# Fitting an antibody Fv to a DUF192 domain

The surface this antibody covers on its target, a DUF192 domain-containing protein from Negativicutes, is built from β-strands, neighbouring loops and a short stretch of helix. It mixes exposed aromatic and aliphatic side chains with charged groups and accessible backbone. All structures and outcomes here come from computation rather than experiment.

Target sequence: MRKIYLSLQDSAADNLLEISVADTFLSRLKGLLGTAELAENQGLLLCNCNSVHMIGMRYALDIVYLDKNGVILKIIENLKPWQTSYCWSAKDTLEVKSGTIQRLHWKVGDQLRQNK

Starting Fv: VH: EVQLVESGGGLVQPGGSLRLSCAASGFTFSKYLMNWVRQAPGKGLEWVGEIETVENRYTTHYAESVKGRFTISRDDSKNSLYLQMNSLKTEDTAVYYCARLHDYYTTDNDDYYGEAPWGQGTTVTVSS VL: DIVMTQTPLSLSVTPGQPASISCKSSQSHQHSRSAIVVNWVLQKPGQSPQRLIYENSNRASGVPDRFSGSGSGTDFTLKISRVEAEDVGVYYCMQMQNGITFGQGTKLEIK

Folding the sequences together gives this model.
């Protein structure tokens, strides 16, 4: 899967996340199944996805729902295996290591940007 | 014991207003998205709407049949969910349930898997 | 909007016989973790609804193993291997991933 680097819009920082992009049916289907738990700075972006179920997962994730502009619409902290969530109006879904939202102080209304 | 107890139902005339309450106990109420569901006499279950947690800015969503007339709110300090019903119609006659239907955003207690508590309901009758 | 359609709407079963209830969604789905996932609830006479099956096939706590759920895509099934008198009530399928919608309900009665 290709990779992008995301941070908060106003961050000069240093809080870059390395995000794998799942933009095909097969890459979305595979997701993080069978993988080791994410590193602190890693995540998965599910393109054109507005719901998540954790069927078959072995660890929890933080879930971030984004609009077309990368604005955070909804957050779910520590979504556990076999749980589900959705966001009515989301364009994309971002999965990150559990605890990342709290560590980076992400809030609804914040905007994420792709960096180079 | 997880409990949800609805109150505030009664008889009201068409065009009237009514406010329902749901008292929650036995779980961390503020961490859960909450729902209202209704059931007209002799009919099936119908979702009314939802309200998000404070982390998600208490965002609400409604079924089309009630949008613009009903407002869902919550008071996390009182572990309470509310439904304000305005411009009531005879087709709003139903038993109203509060329910915790979604299995996400738990506090690390795996005992929440598979739980979906419903209240016992409160009856609203809209009739002249 | 996702519509959930149940068949049959009414079912009369001799005790000890199997029962099967079908639920069909108006959409299957193309995203890996956005596929339709069905829950089943039972409303016994005079009671509030209670969860039976979550996420297609997982039994809720305290639900007997004679209840099983299956399905994927647009077609989902609840089966009761041996119906007992306590199983009387109305069974609803539901989805919670694109809004919340219920099937029409299937009333189960004992012959």
């Amino acid at each position: 899967m290709r990779k992008i680097y995301l941070s908060l819009q106003d961050s000069a920082a240093d809080n870059l996340l390395e995000i794998s992009v799942a933009d095909t049916f097969l890459s979305r289907l595979k997701g993080l199944l069978g993988t080791a738990e994410l590193a602190e700075n890693q995540g998965l972006l599910l393109c054109n996805c507005n719901s998540v179920h954790m069927i078959g997962m072995r660890y929890a994730l933080d879930i971030v729902y984004l609009d077309k502009n990368g604005v955070i619409l909804k957050i779910i902290e520590n979504l556990k295996p076999w749980q589900t969530s959705y966001c009515w109006s989301a364009k994309d879904t971002l999965e990150v290591k559990s605890g990342t939202i709290q560590r980076l102080h992400w809030k609804v209304g914040d905007q994420l940007r792709q960096n180079k | 014991e997880v409990q949800l107890v609805e109150s505030g139902g009664g008889l009201v005339q068409p065009g009237g207003s009514l406010r329902l309450s749901c008292a929650a106990s036995g779980f961390t109420f503020s961490k859960y998205l909450m729902n209202w569901v209704r059931q007209a006499p002799g009919k099936g279950l119908e979702w009314v709407g939802e309200i998000e947690t404070v982390e998600n800015r208490y965002t609400t969503h409604y079924a089309e049949s009630v949008k613009g007339r009903f407002t869902i709110s919550r008071d996390d300090s009182k572990n309470s969910l509310y439904l304000q019903m305005n411009s009531l119609k005879t087709e709003d006659t139903a038993v109203y349930y509060c329910a915790r239907l979604h299995d996400y955003y738990t506090t690390d207690n795996d005992d929440y898997y598979g739980e979906a508590p419903w209240g016992q309901g409160t009856t609203v009758t809209v009739s002249s | 909007d996702i519509v959930m359609t149940q068949t049959p709407l009414s079912l009369s079963v001799t005790p000890g016989q199997p029962a099967s209830i079908s639920c069909k969604s108006s959409q299957s789905h193309q995203h890996s973790r956005s596929a339709i996932v069905v829950n089943w609830v039972l409303q016994k006479p005079g009671q509030s609804p209670q969860r039976l099956i979550y996420e297609n096939s997982n039994r809720a706590s305290g639900v007997p193993d004679r209840f099983s759920g299956s399905g994927s895509g647009t077609d989902f099934t609840l089966k009761i291997s041996r119906v007992e008198a306590e199983d009387v009530g109305v069974y609803y399928c539901m989805q919670m991933q694109n809004g919340i919608t219920f099937g029409q309900g299937t009333k189960l009665e004992i012959k």

Binder residues carry HC (heavy chain) or LC (light chain), and unprefixed residues belong to the target. Numbering is sequential along each chain and follows no antibody scheme. Each mutant is made from, and compared with, the reference, meaning the best design so far.

## CDR-H2 and the target's strands

The first substitution is HC Asn56→Tyr. The asparagine rests against the target's Lys74 and Ile75 and hydrogen-bonds to the Ile75 backbone. The model suggests that tyrosine leaves affinity lower than before. No reliable pose emerges, but a bulky ring probably cannot reproduce the short amide's backbone bond.

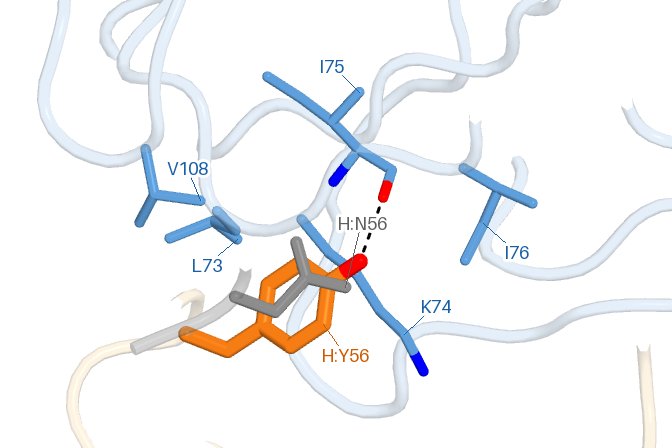
HC Asn56→Tyr beside Lys74 and Ile75, with the old side chain gray, the new one orange and target residues blue. Throughout, dashed lines are the polar contacts of just the one model drawn; the discussion ignores those that don't recur across predictions.

Next comes HC Arg57→Glu + HC Asp103→Ile. The arginine lies against Val108 and hydrogen-bonds to its backbone, while the aspartate, in CDR-H3, bonds through its own backbone to Gln83. In silico, this mutant's affinity declines relative to the reference. Its placement is uncertain. Glutamate cannot donate arginine's hydrogen bond, which may matter, but either substitution could be responsible.

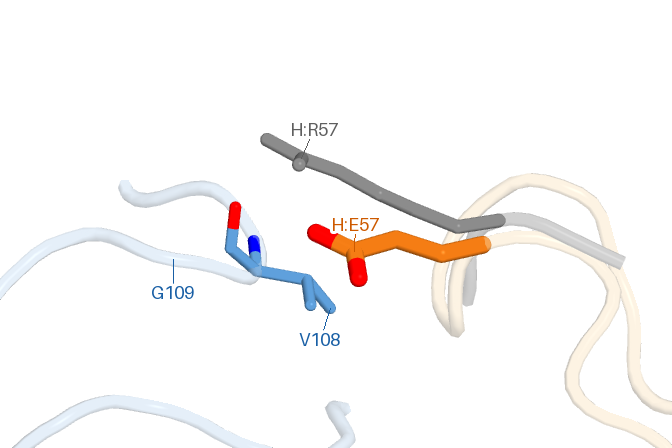
HC Arg57→Glu near Val108 and Gly109, laid onto the reference's pose.

HC Asn56→Glu puts a longer, acidic side chain at the contact with Lys74 and Ile75. This mutant is predicted to bind less strongly than the reference, and its contacts cannot be assigned with confidence. Since tyrosine and glutamate both fall short, the site probably prefers a compact hydrogen-bond donor, despite the nearby positive charge.

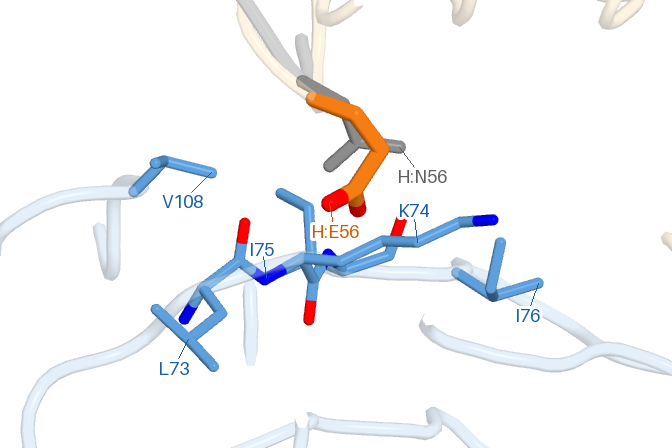
HC Asn56→Glu near Lys74 and Ile75, laid onto the reference's pose.

## Tyrosines and arginines across the binding loops

HC Tyr104→Phe removes a hydroxyl that bonds to Lys74, keeping a ring that nestles among Ile76, Leu79, Thr84 and Ser85. Modelling suggests that the substitution lowers affinity. There is no dependable structure to inspect, but the hydroxyl is the only chemical difference, so its bond likely helps anchor the ring.

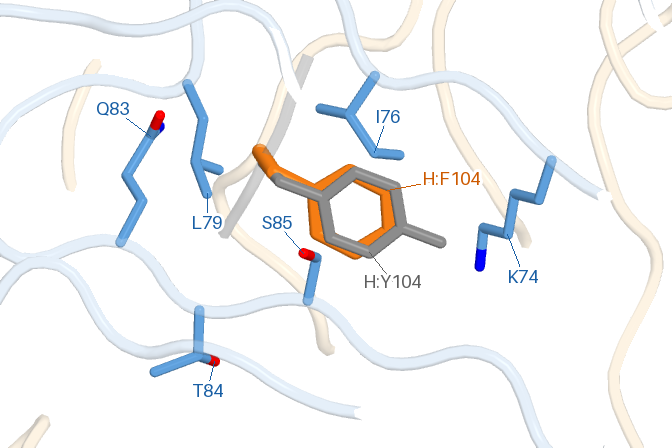
HC Tyr104→Phe among Lys74, Ile76, Leu79, Thr84 and Ser85.

LC Arg33→Phe replaces the CDR-L1 residue that forms a salt bridge with Glu95. Computed affinity falls below that of the reference. The binding geometry is unresolved, though a neutral ring would presumably leave the target's carboxylate without its partner.

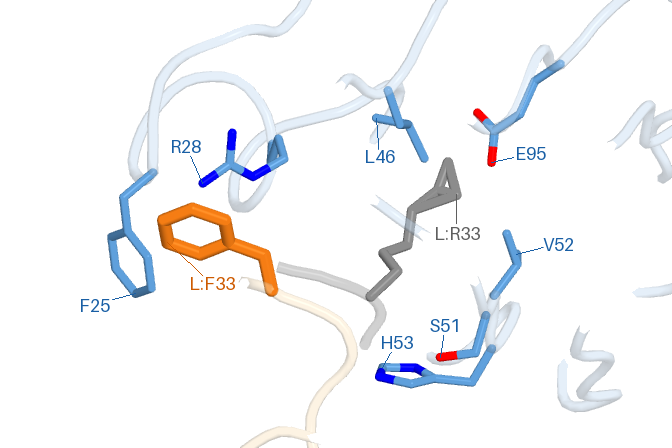
LC Arg33→Phe near Val52, His53 and Glu95, laid onto the reference's pose.

HC Tyr113→Phe alters a residue that only grazes Lys80 and Gln83. The mutant is expected to bind more weakly than the reference. It yields no trustworthy pose, and such faint original contacts do not explain the decline.

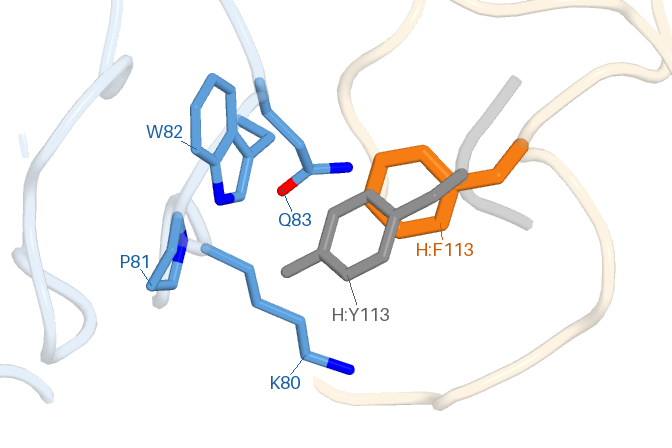
HC Tyr113→Phe beside Lys80, Pro81, Trp82 and Gln83.

HC Arg57→Tyr changes, this time alone, the arginine that touches Val108 and bonds to its backbone. The model puts affinity lower than before. With no settled pose, one can only infer that a flexible, positive side chain suits this spot better than a ring, which also fits the glutamate mutant.

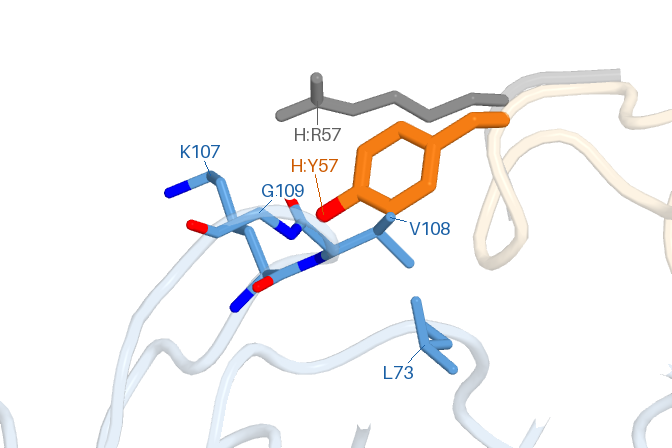
HC Arg57→Tyr near Lys107, Val108 and Gly109, laid onto the reference's pose.

## CDR-L1 and the target's helix

LC Ser32→Pro replaces a serine that touches Leu29 and hydrogen-bonds to its backbone. In silico, affinity improves over the reference. Proline gives up that bond but lies against Phe25, Arg28 and Leu29, and its backbone bonds to His53. Elsewhere, LC His31 gains contact with Leu46, LC Arg33 meets Val52, and the HC Asp108 backbone bonds to Lys80. The ring may both add nonpolar surface and hold the loop in a suitable shape. This mutant becomes the reference.

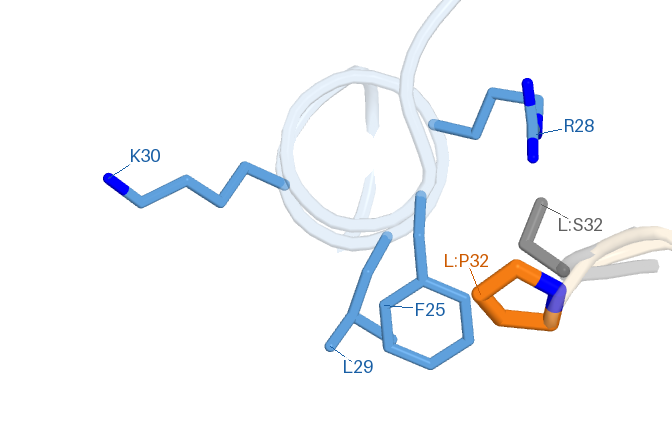
LC Ser32→Pro beside Phe25, Arg28 and Leu29.

LC His31→Tyr changes the neighbouring histidine, which now hydrogen-bonds to Arg28 and sits against Arg28, Leu46 and Cys49. The prediction is that this mutant binds far less strongly than the reference. Its pose is uncertain, but the larger ring plausibly crowds this niche and disrupts the bond.

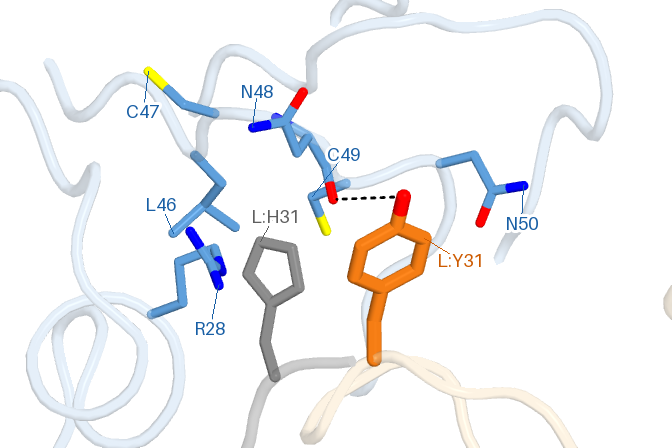
LC His31→Tyr among Arg28, Leu46 and Cys49.

## The heavy-chain loops

HC Leu33→Trp enlarges a CDR-H1 residue that just brushes Lys74. The model suggests that this leaves affinity much lower than before. No new contacts can be trusted, and the old one does not explain so large a drop. Tryptophan might push adjacent binding loops out of place.

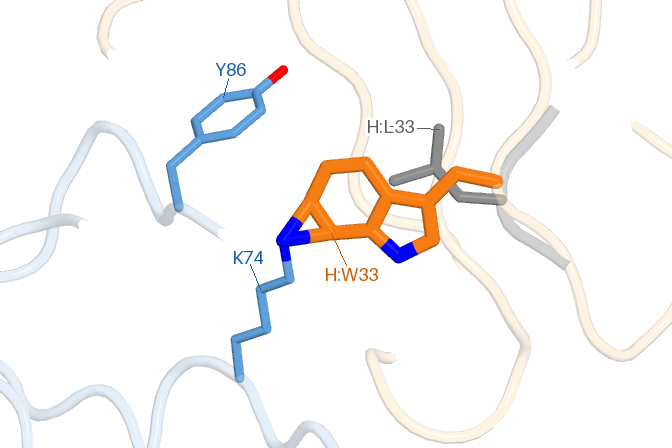
HC Leu33→Trp near Lys74 and Tyr86.

HC Arg57→Lys + HC Asp108→Gly changes both the arginine bonded to the Val108 backbone and the aspartate whose backbone bonds to Lys80. Computed affinity rises above that of the reference. Lysine still touches Val108, without the hydrogen bond, and the glycine backbone bonds to Glu77. HC Thr106 adds a backbone-to-backbone bond with Glu77 and HC Thr107 leans on the same residue, while LC Val37 loses contact with Thr84. Glycine may let CDR-H3 settle along the strand as lysine preserves the positive charge, but neither substitution can be credited alone. Both are carried forward.

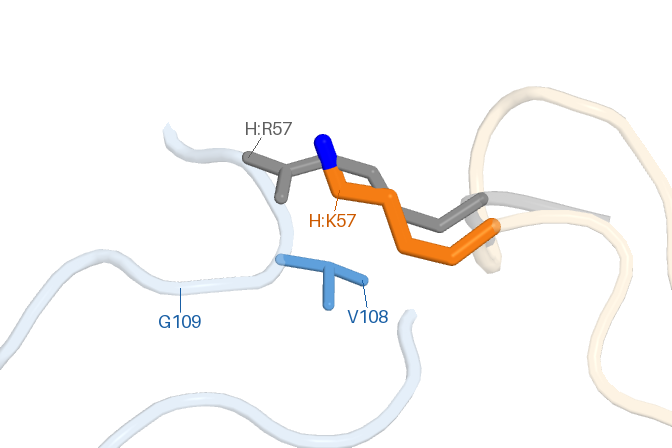
HC Arg57→Lys beside Val108 and Gly109.

HC Tyr113→Val removes a ring that, in the current reference, lies against Lys80 and Gln83 and bonds to the Pro81 backbone. This mutant is predicted to bind about as strongly as the reference. Valine makes no lasting target contact, while HC Asp103 gains packing against Gln83. The tyrosine's contacts therefore look dispensable here, although phenylalanine fares worse in the starting background. The reference keeps its tyrosine.

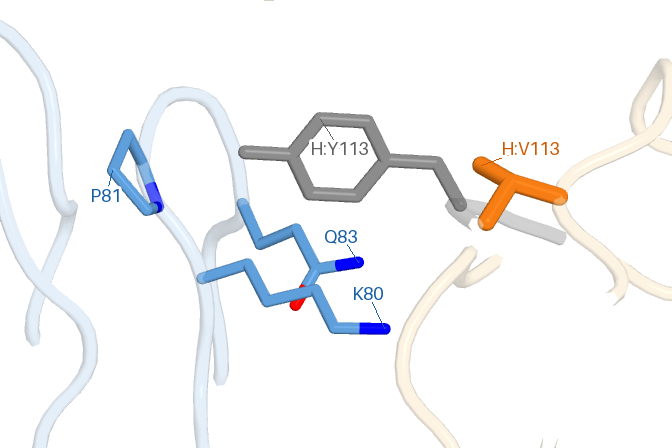
HC Tyr113→Val near Lys80, Pro81 and Gln83.

HC His102→Ser shrinks a side chain that presses on Tyr86. The model suggests that affinity ends up higher than before. Serine scarcely reaches Tyr86, but HC Glu50 now packs against Tyr86 and Trp88, and LC Met96 against Tyr86. Removing bulk probably lets both chains close around these target aromatics. The serine joins the reference.

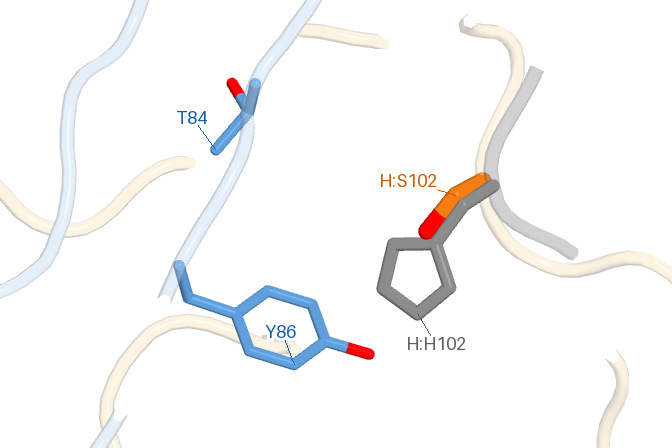
HC His102→Ser beside Thr84 and Tyr86.

HC Asp103→Lys reverses the charge of a residue now resting against Gln83. In silico, affinity declines relative to the reference. Lysine only skims Gln83, and two light-chain contacts disappear: LC Arg33 with Val52 and LC Gln97 with Thr84. Losing the short acidic side chain may shift how the Fv sits, a reading compatible with the earlier double mutant carrying isoleucine here.

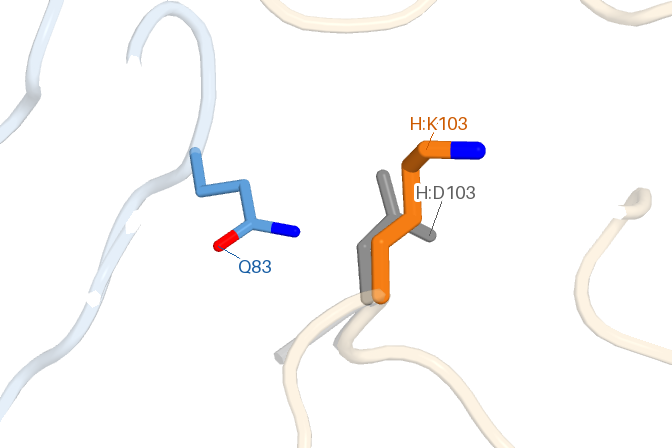
HC Asp103→Lys beside Gln83.

## CDR-L3

LC Gln97→Asn shortens an amide side chain that touches Ser51 and Thr84. Predicted binding is about as strong as the reference's. Asparagine loses those contacts but bonds through its backbone to Trp88, perhaps an even trade. The reference retains glutamine.

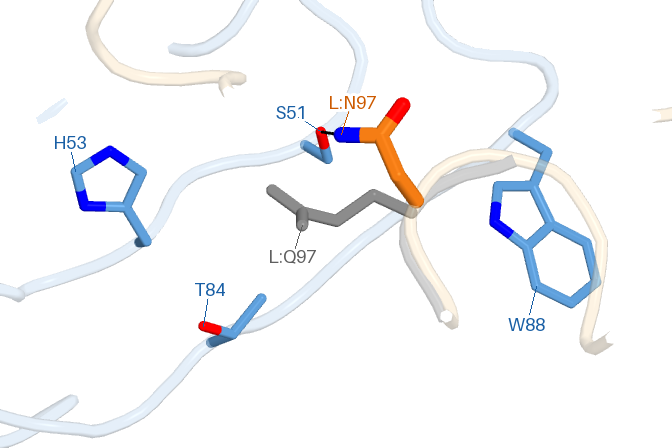
LC Gln97→Asn among Ser51, His53, Thr84 and Trp88.

## The whole interface

The best design overall carries LC Ser32→Pro + HC Arg57→Lys + HC His102→Ser + HC Asp108→Gly. It is predicted to bind far more strongly than the starting Fv, with a confidently modelled interface.

Final Fv: VH: EVQLVESGGGLVQPGGSLRLSCAASGFTFSKYLMNWVRQAPGKGLEWVGEIETVENKYTTHYAESVKGRFTISRDDSKNSLYLQMNSLKTEDTAVYYCARLSDYYTTGNDDYYGEAPWGQGTTVTVSS VL: DIVMTQTPLSLSVTPGQPASISCKSSQSHQHPRSAIVVNWVLQKPGQSPQRLIYENSNRASGVPDRFSGSGSGTDFTLKISRVEAEDVGVYYCMQMQNGITFGQGTKLEIK

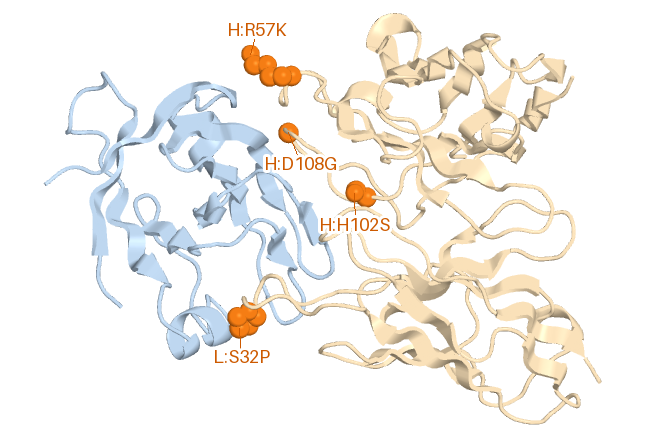
The final complex, with the target pale blue, the binder pale orange and side chains that differ from the start as orange spheres.

On the heavy chain, the predictions favor a compact amide at HC 56 for the Ile75 backbone, and tyrosine at HC 104, with its ring on Ile76 and Leu79 and its hydroxyl on Lys74. They favor a small residue at HC 102, apparently leaving room for HC Glu50 and LC Met96 around Tyr86. Lysine at HC 57 and glycine at HC 108 are favored as a pair, with the CDR-H3 backbone meeting Glu77.

On the light chain, they favor histidine at LC 31 and proline at LC 32 against the helix, followed by arginine at LC 33 to pair with Glu95.

They argue against introducing large aromatics at LC 31 and HC 33 above all, and also at HC 56, HC 57 and LC 33. Glutamate at HC 56, lysine at HC 103 and phenylalanine at HC 104 or HC 113 are likewise disfavored in the backgrounds tested.